Target, a DUF4783 domain-containing protein from Bacteroidota: MKCFDTPQKFALPLLALLFLSASADLSSISGYISTGNAKGLSAHFDNLVELHLDDQEGTFSRTQAEQIMKDFFRQYPPRTFSFLQDGISEGANMQYAIGTYVSGSRKFRTYVYLKKRNGQMLIQELSFQYE

Starting antibody Fv, numbered sequentially along each chain (H: marks heavy-chain residues, L: light-chain residues, and unprefixed residues are the target's): VH: EVQLVESGGSVVQPGRALRLSCAASGITISDYNMYWVRQAPGKGLEWLGYIRRGSGRTYYADSVKGRFTISRDNSKNTLYLQMNSLRIEDTAVYYCAKFPDRGFGESREVGVWGQGTTVTVSS VL: QSVLTQPRSVSGSPGQSVTISCTGTSSDVNLIAYVSWYQQHPGKAPKFMIYDVSDRPSGVPDRFSGSKSGNTASLIISGLQAEDEADYYCSSLLANDRYVFGGGTQLTVL

Folding the sequences together gives this model.
């Protein structure tokens, strides 16, 4: 009888790593949005990102989108942010998340759309819709 | 079933204007980016521009910017291409299209082309 | 001149594989970040074969696949059939809401 029944422990960390890698790190993304950290957020951007902001929309490179988000966080400093809902596609290749962003008295509905690239979920679309 | 049907292609003289229509069924066109593409006889595909879902902001290829205007009428579920100051090199089959869009759900992954409508610019 | 270059023609025999390339004219890998592939038979509208580099629409046979490496995207067609004889175009979404097509590649099945 073997006392080393700890191989189950090795499988759990591996599955957890694949799960974290296969689904978005929404905790980190939420943290970057909550603190207005455009540089941290841009590390989760794909090569091109579609932005829908209050007065700006279009398709931008990661570097352009970082600067646009830096300006957005300066103009609308985050008071609170949290994700309220998320979902993963049937193939686990796509994910969305919806949250509420509050800046002063303004409230924005936030939408994040992510797609898997080389085993990592990257932001392809980011939207802040004034309510 | 999603369908796009172009109309309005005709034979016109250089310098004239022409408006093409693209009637959509099976989708609400304001929910999707909608594209115009043309193909000159014996040539490849050329992107002309698109109208953005929701906002309706428009984007154009440099070759037609300032001469062509994309619009939509949401009540008629119809996309338009207004072509002004037509030139002989604008002779082509004109397609409207919905490309596979980003977003969550199956309908975002469906790409659709219309059958095309032919514009001939000659004197 | 397109910022995407395709070979003018390629050929293969039934049952073989061919690769059609779509290369950005500069080293900027963003030129091919979101490549789509289209098949067009004579007198017909184009058909989506691949979008977003490697995603295949429902109804497209799995012998069609897409990939990218460096500044080149590739359409791979395995198990060539006579009906695959057509023109093939790549397209890419570029920054600042620009969209471009490659010049097209004529595939002949021998």

All structures and changes in binding described here were computed, not measured.

## Candidate 1

The L:L93→D/L:D97→Y variant was predicted to be a far worse binder than the starting design, the first baseline. In CDR-L3, L:L93 had packed on T59, while L:D97 lay against G58 and T59 and hydrogen-bonded to the latter's backbone and side chain. The variant could not be placed reliably on the target. Either swap may have disturbed the fit along this strand.

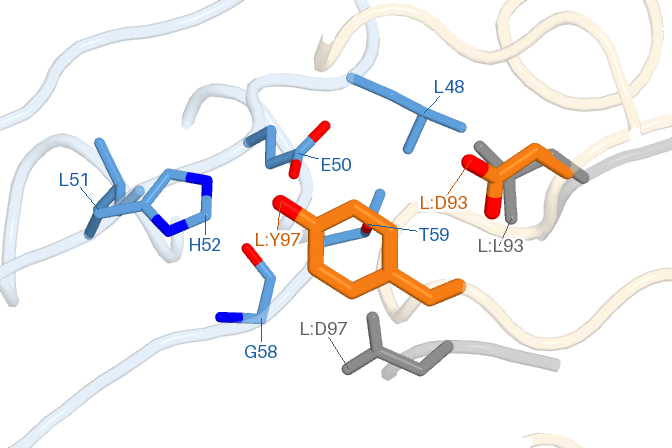
L:L93→D/L:D97→Y laid onto the earlier pose near E50, G58 and T59, with old side chains gray, new ones orange and target residues blue. In every panel, a dashed line is a polar contact in that particular model; a bond that most other predictions lack is treated as absent in the text.

## Candidate 2

With L:Y34→R in place, the binder was expected to fall far short of the baseline. This CDR-L1 tyrosine had packed on L48 and hydrogen-bonded to its backbone and to D46. No dependable pose emerged with arginine, which probably could not replace a flat ring against leucine.

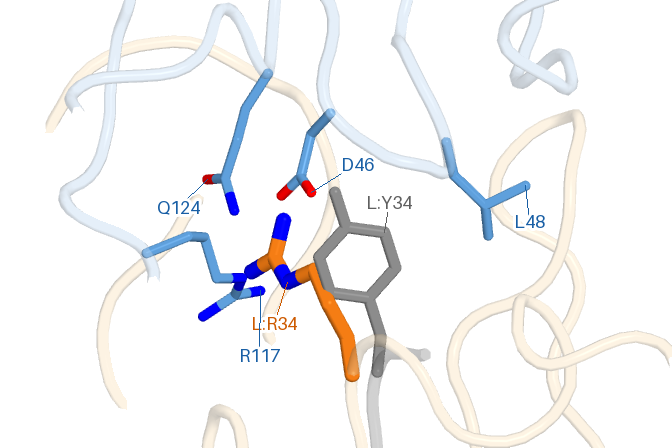
L:Y34→R laid onto the earlier pose near D46, L48, R117 and Q124.

## Candidate 3

H:R53→Y/L:N96→Q brought a large drop in predicted affinity. H:R53 in CDR-H2 had formed salt bridges with E50 and E125. L:N96 in CDR-L3 had paired backbone to backbone with T59 and hydrogen-bonded to Q64. The variant's placement was uncertain, and the lost charge could not be separated from the longer amide as a cause.

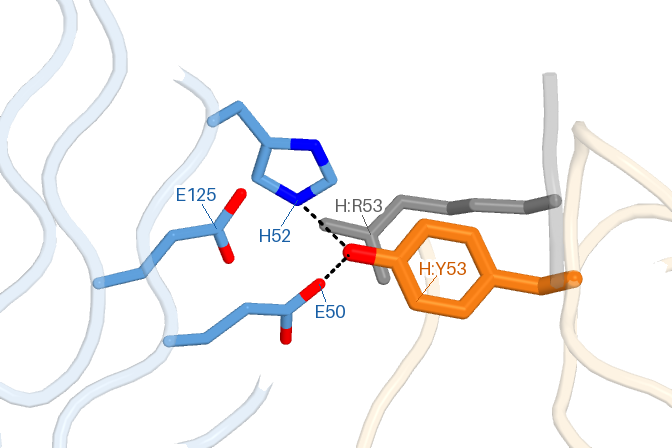
H:R53→Y beside E50, H52 and E125 of the target.

## Candidate 4

For L:Y51→E/L:L94→I, modelled binding deteriorated sharply. The framework residue L:Y51 had made no lasting target contact, and L:L94 in CDR-L3 had only grazed L48 and T59. The variant yielded no trustworthy pose, and those sparse contacts did not explain why.

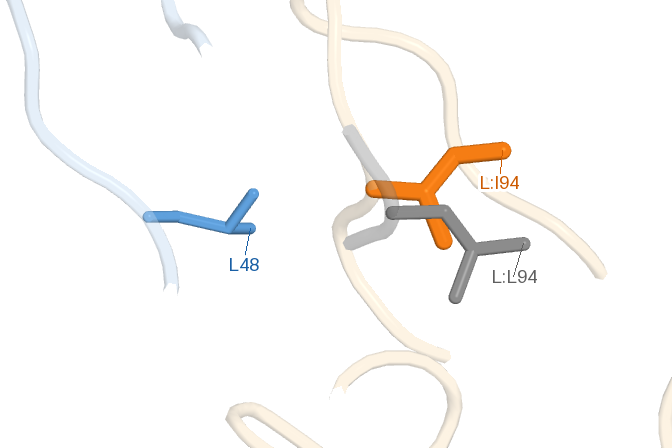
L:L94→I beside L48.

## Candidate 5

The H:R52→T swap decreased predicted affinity. This CDR-H2 arginine had packed on and formed salt bridges with E50 and E57, and hydrogen-bonded to the target's H52. Threonine kept only packing and a hydrogen bond with E57, while neighbouring H:R53 lost its bridge to E50. The acidic patch seemed to need a long, positive side chain.

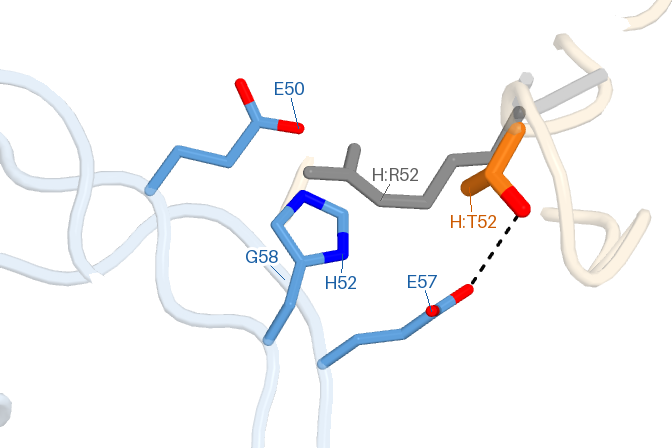
H:R52→T beside E50, H52, E57 and G58 of the target.

## Candidate 6

Following H:R57→I/H:G103→E, the binder was expected to hold the target far less tightly. Isoleucine lost the hydrogen bond from H:R57 in CDR-H2 to the E57 backbone. In CDR-H3, glycine had skimmed Y111 and Y113, whereas glutamate brushed M94 and the like-charged E125. H:F104 gained packing on M94 and Q95, but L:L93 left T59. Charge repulsion may have contributed, though neither swap was tested alone.

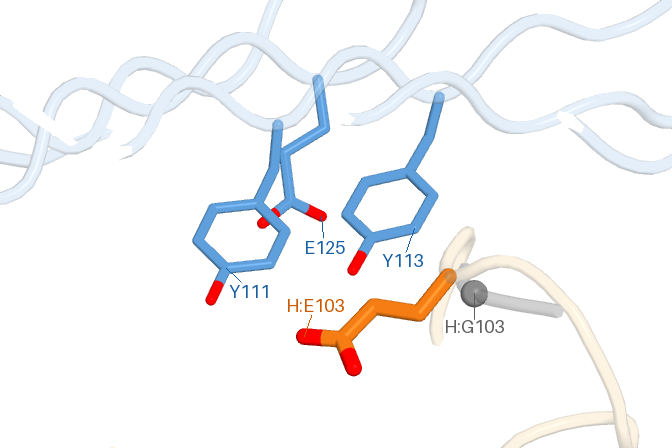
H:G103→E beside Y111, Y113 and E125.

## Candidate 7

The H:R53→H variant was a worse binder than the baseline in the prediction. Histidine gave up the salt bridges to E50 and E125, making only glancing contact with E50 and the target's H52. Shorter and mostly neutral, it probably could not serve these carboxylates. New packing by H:F104 on E125 and L:Y34 on D46 did not compensate.

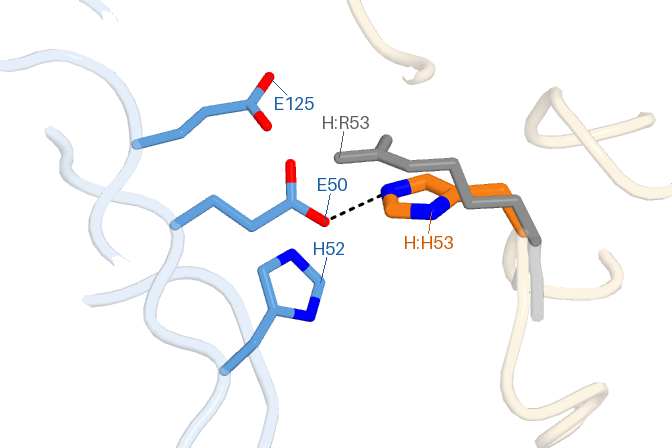
H:R53→H beside E50, H52 and E125 of the target.

## Candidate 8

With H:E109→Q, the binder was predicted to outbind the baseline, and the swap was kept. Both side chains at this CDR-H3 position merely brushed M94. Nearby, H:R108 gained a salt bridge to E125 and H:F104 packed on M94 and Q95, although H:R57 lost its bond to the E57 backbone and H:R102 its packing on Q124. Removing a negative charge may have freed H:R108 to pair with the target.

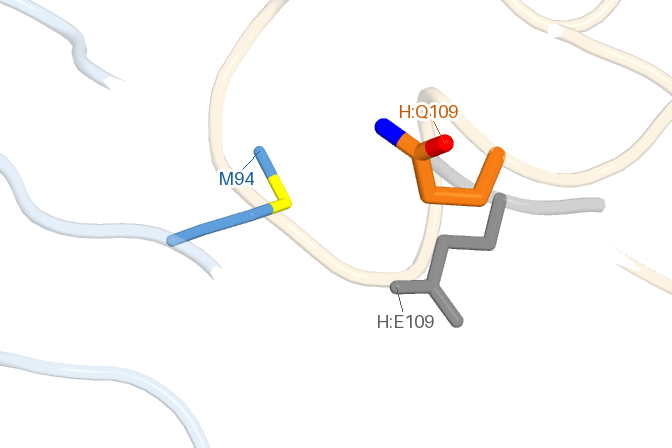
H:E109→Q beside M94.

## Candidate 9

H:G105→F/L:A33→Y raised predicted affinity and became the baseline. In CDR-H3, phenylalanine lightly touched Y96 where glycine had made no regular contact. In CDR-L1, tyrosine packed on N47 and L48 where alanine had only grazed N47. H:R102 traded its contacts with L48 for an E50 salt bridge and packing on Q124, H:F104 reached G87, and L:Y34 lost its bond to D46. This candidate alone could not show which swap mattered.

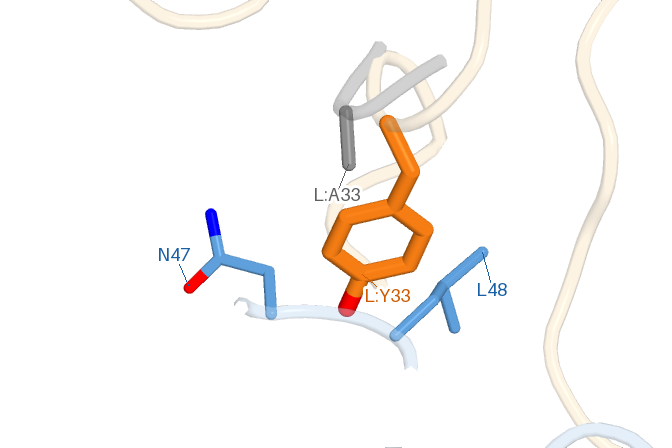
L:A33→Y beside N47 and L48.

## Candidate 10

For H:G103→S, computed binding weakened. Glycine had skimmed M94 and Y113, and serine similarly skimmed Y111, Y113 and E125. However, H:R102 lost its E50 bridge and Q124 packing, and H:R108 lost its E125 bridge. A regained bridge from H:R52 to E57 and a bond from H:R102 to the L48 backbone did not offset this. Even a small side chain may have reshaped CDR-H3.

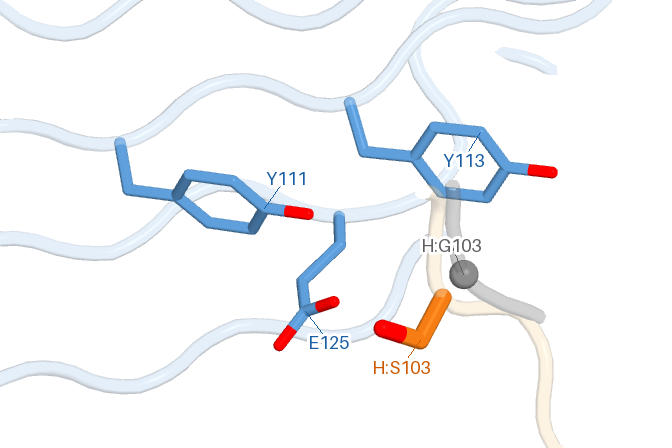
H:G103→S beside Y111, Y113 and E125.

## Candidate 11

The H:R52→E swap greatly decreased predicted affinity. Arginine had bridged to E50 and packed on E57 and G58, whereas glutamate pressed a like charge against E57. The interface shifted: H:D101 approached the equally negative E50, H:R108 bridged to E50, L:L93 left T59 and L:N96 lost Q64. Reversing the charge appeared more costly than removing it with threonine, consistent with repulsion.

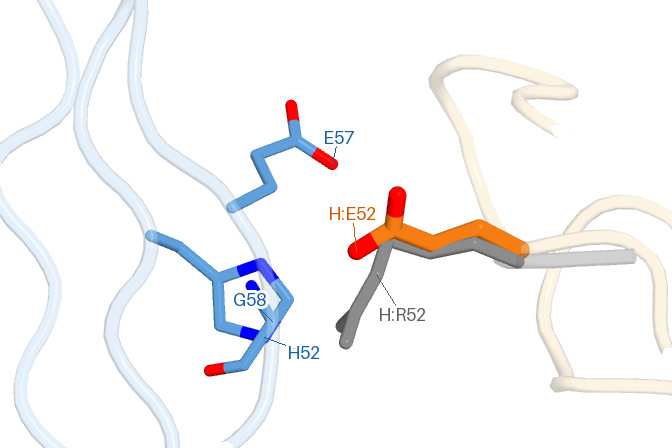
H:R52→E beside H52, E57 and G58 of the target, with the old binder laid onto the new pose.

## Candidate 12

Following the reversion L:Y33→A, the binder was expected to bind about as tightly as the baseline, which retained the tyrosine. Packing on N47 and L48 shrank to a light touch on N47. H:R102 exchanged its E50 bridge for hydrogen bonds to Q124 and the L48 backbone, and L:N30 bonded to N47. The ring therefore looked dispensable, pointing to H:G105→F as the main source of candidate 9's gain, perhaps through loop shape.

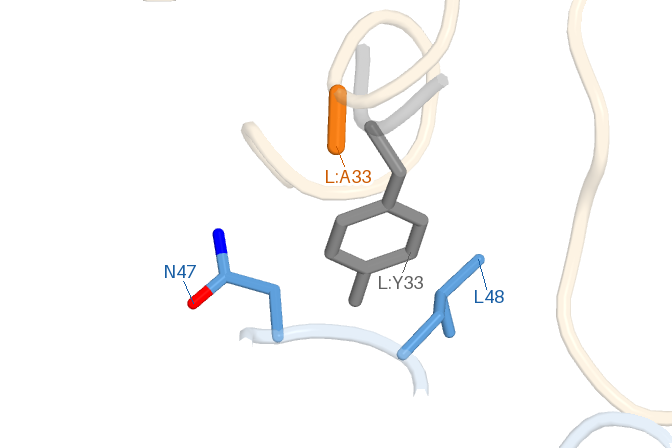
L:Y33→A beside N47 and L48.

## Candidate 13

The H:G103→N variant was modelled as a far worse binder than the baseline. Asparagine just touched Y113, giving up glycine's slight contact with M94. As with serine, H:R102 lost its Q124 packing and H:R108 its E125 bridge, although L:Y34 regained L48. Every variant that replaced this glycine fared worse, suggesting that the loop needed its small size or backbone freedom.

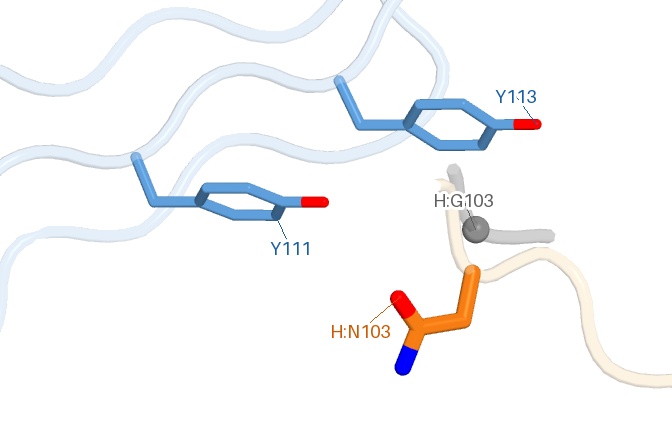
H:G103→N beside Y111 and Y113.

## Candidate 14

With L:L93→K, the binder was predicted to underperform the baseline. Leucine had packed on L48 and T59. Lysine kept the T59 packing and added a hydrogen bond there and a salt bridge to E50, but left L48. Meanwhile, H:R102 lost its own E50 bridge and sat near the like-charged R117. Lysine may simply have displaced an existing partner of E50 while sacrificing nonpolar contact.

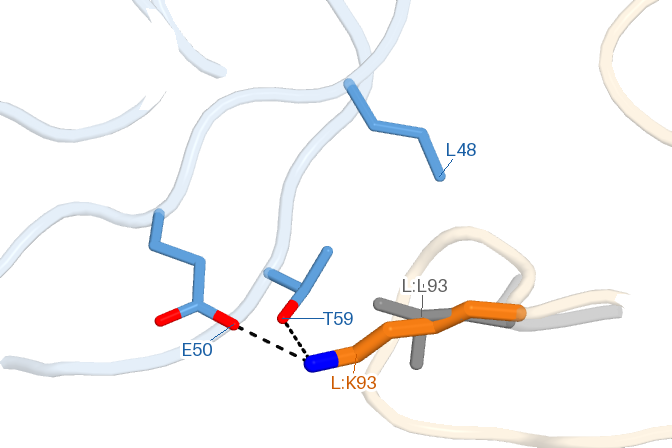
L:L93→K beside L48, E50 and T59.

## Candidate 15

L:A95→P increased predicted affinity and was kept. This CDR-L3 alanine had only grazed L48, T59, F60, S61 and Q64, whereas proline packed on L48, F60 and S61. Its ring probably filled the space better, and may have stiffened the loop beside the hydrogen bonds from L:N96 and L:D97 to T59.

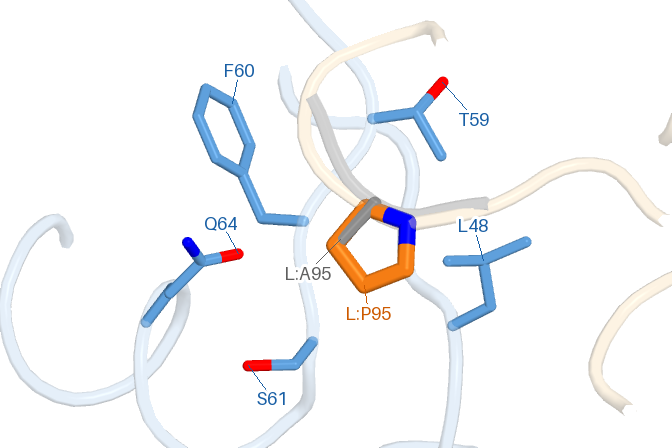
L:A95→P beside L48, T59, F60, S61 and Q64.

## The final design and the target's preferences

The best design carried H:G105→F/H:E109→Q/L:A33→Y/L:A95→P. It had a confidently modelled interface and was predicted to bind far better than the start.

Final sequence: VH: EVQLVESGGSVVQPGRALRLSCAASGITISDYNMYWVRQAPGKGLEWLGYIRRGSGRTYYADSVKGRFTISRDNSKNTLYLQMNSLRIEDTAVYYCAKFPDRGFFESRQVGVWGQGTTVTVSS VL: QSVLTQPRSVSGSPGQSVTISCTGTSSDVNLIYYVSWYQQHPGKAPKFMIYDVSDRPSGVPDRFSGSKSGNTASLIISGLQAEDEADYYCSSLLPNDRYVFGGGTQLTVL

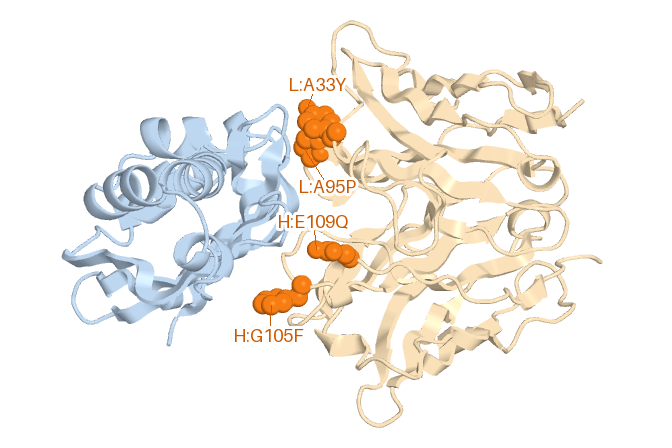
The whole final complex, with the target pale blue, the binder pale orange and side chains that differ from the start shown as orange spheres.

The predictions favored long, positive side chains facing the acidic patch of E50, E57 and E125. In the final model, H:R52 and H:R102 paired with E50, and H:R53 and H:R108 with E125. The nearby basic residues had acidic partners, L:D52 for K115 and R117 and L:D55 for K115, though these positions were never varied.

In CDR-H3, the favored combination was glycine at H:103, phenylalanine at H:105 and neutral glutamine at H:109. These surrounded H:F104, whose ring lay across G87 to S89, M94 to Y96, and Y113.

On the light chain, the predictions favored nonpolar packing by L:L93 on L48 and T59 and by L:P95 on L48, F60 and S61, with L:N96 and L:D97 hydrogen-bonding to T59. Tyrosine was preferred to arginine at L:34, while L:33 accepted tyrosine or alanine.

They argued against shortening the arginines at H:52 and H:53, above all with an acid at H:52, against adding a side chain at H:103, and against placing a charge at L:93, even one that formed a salt bridge.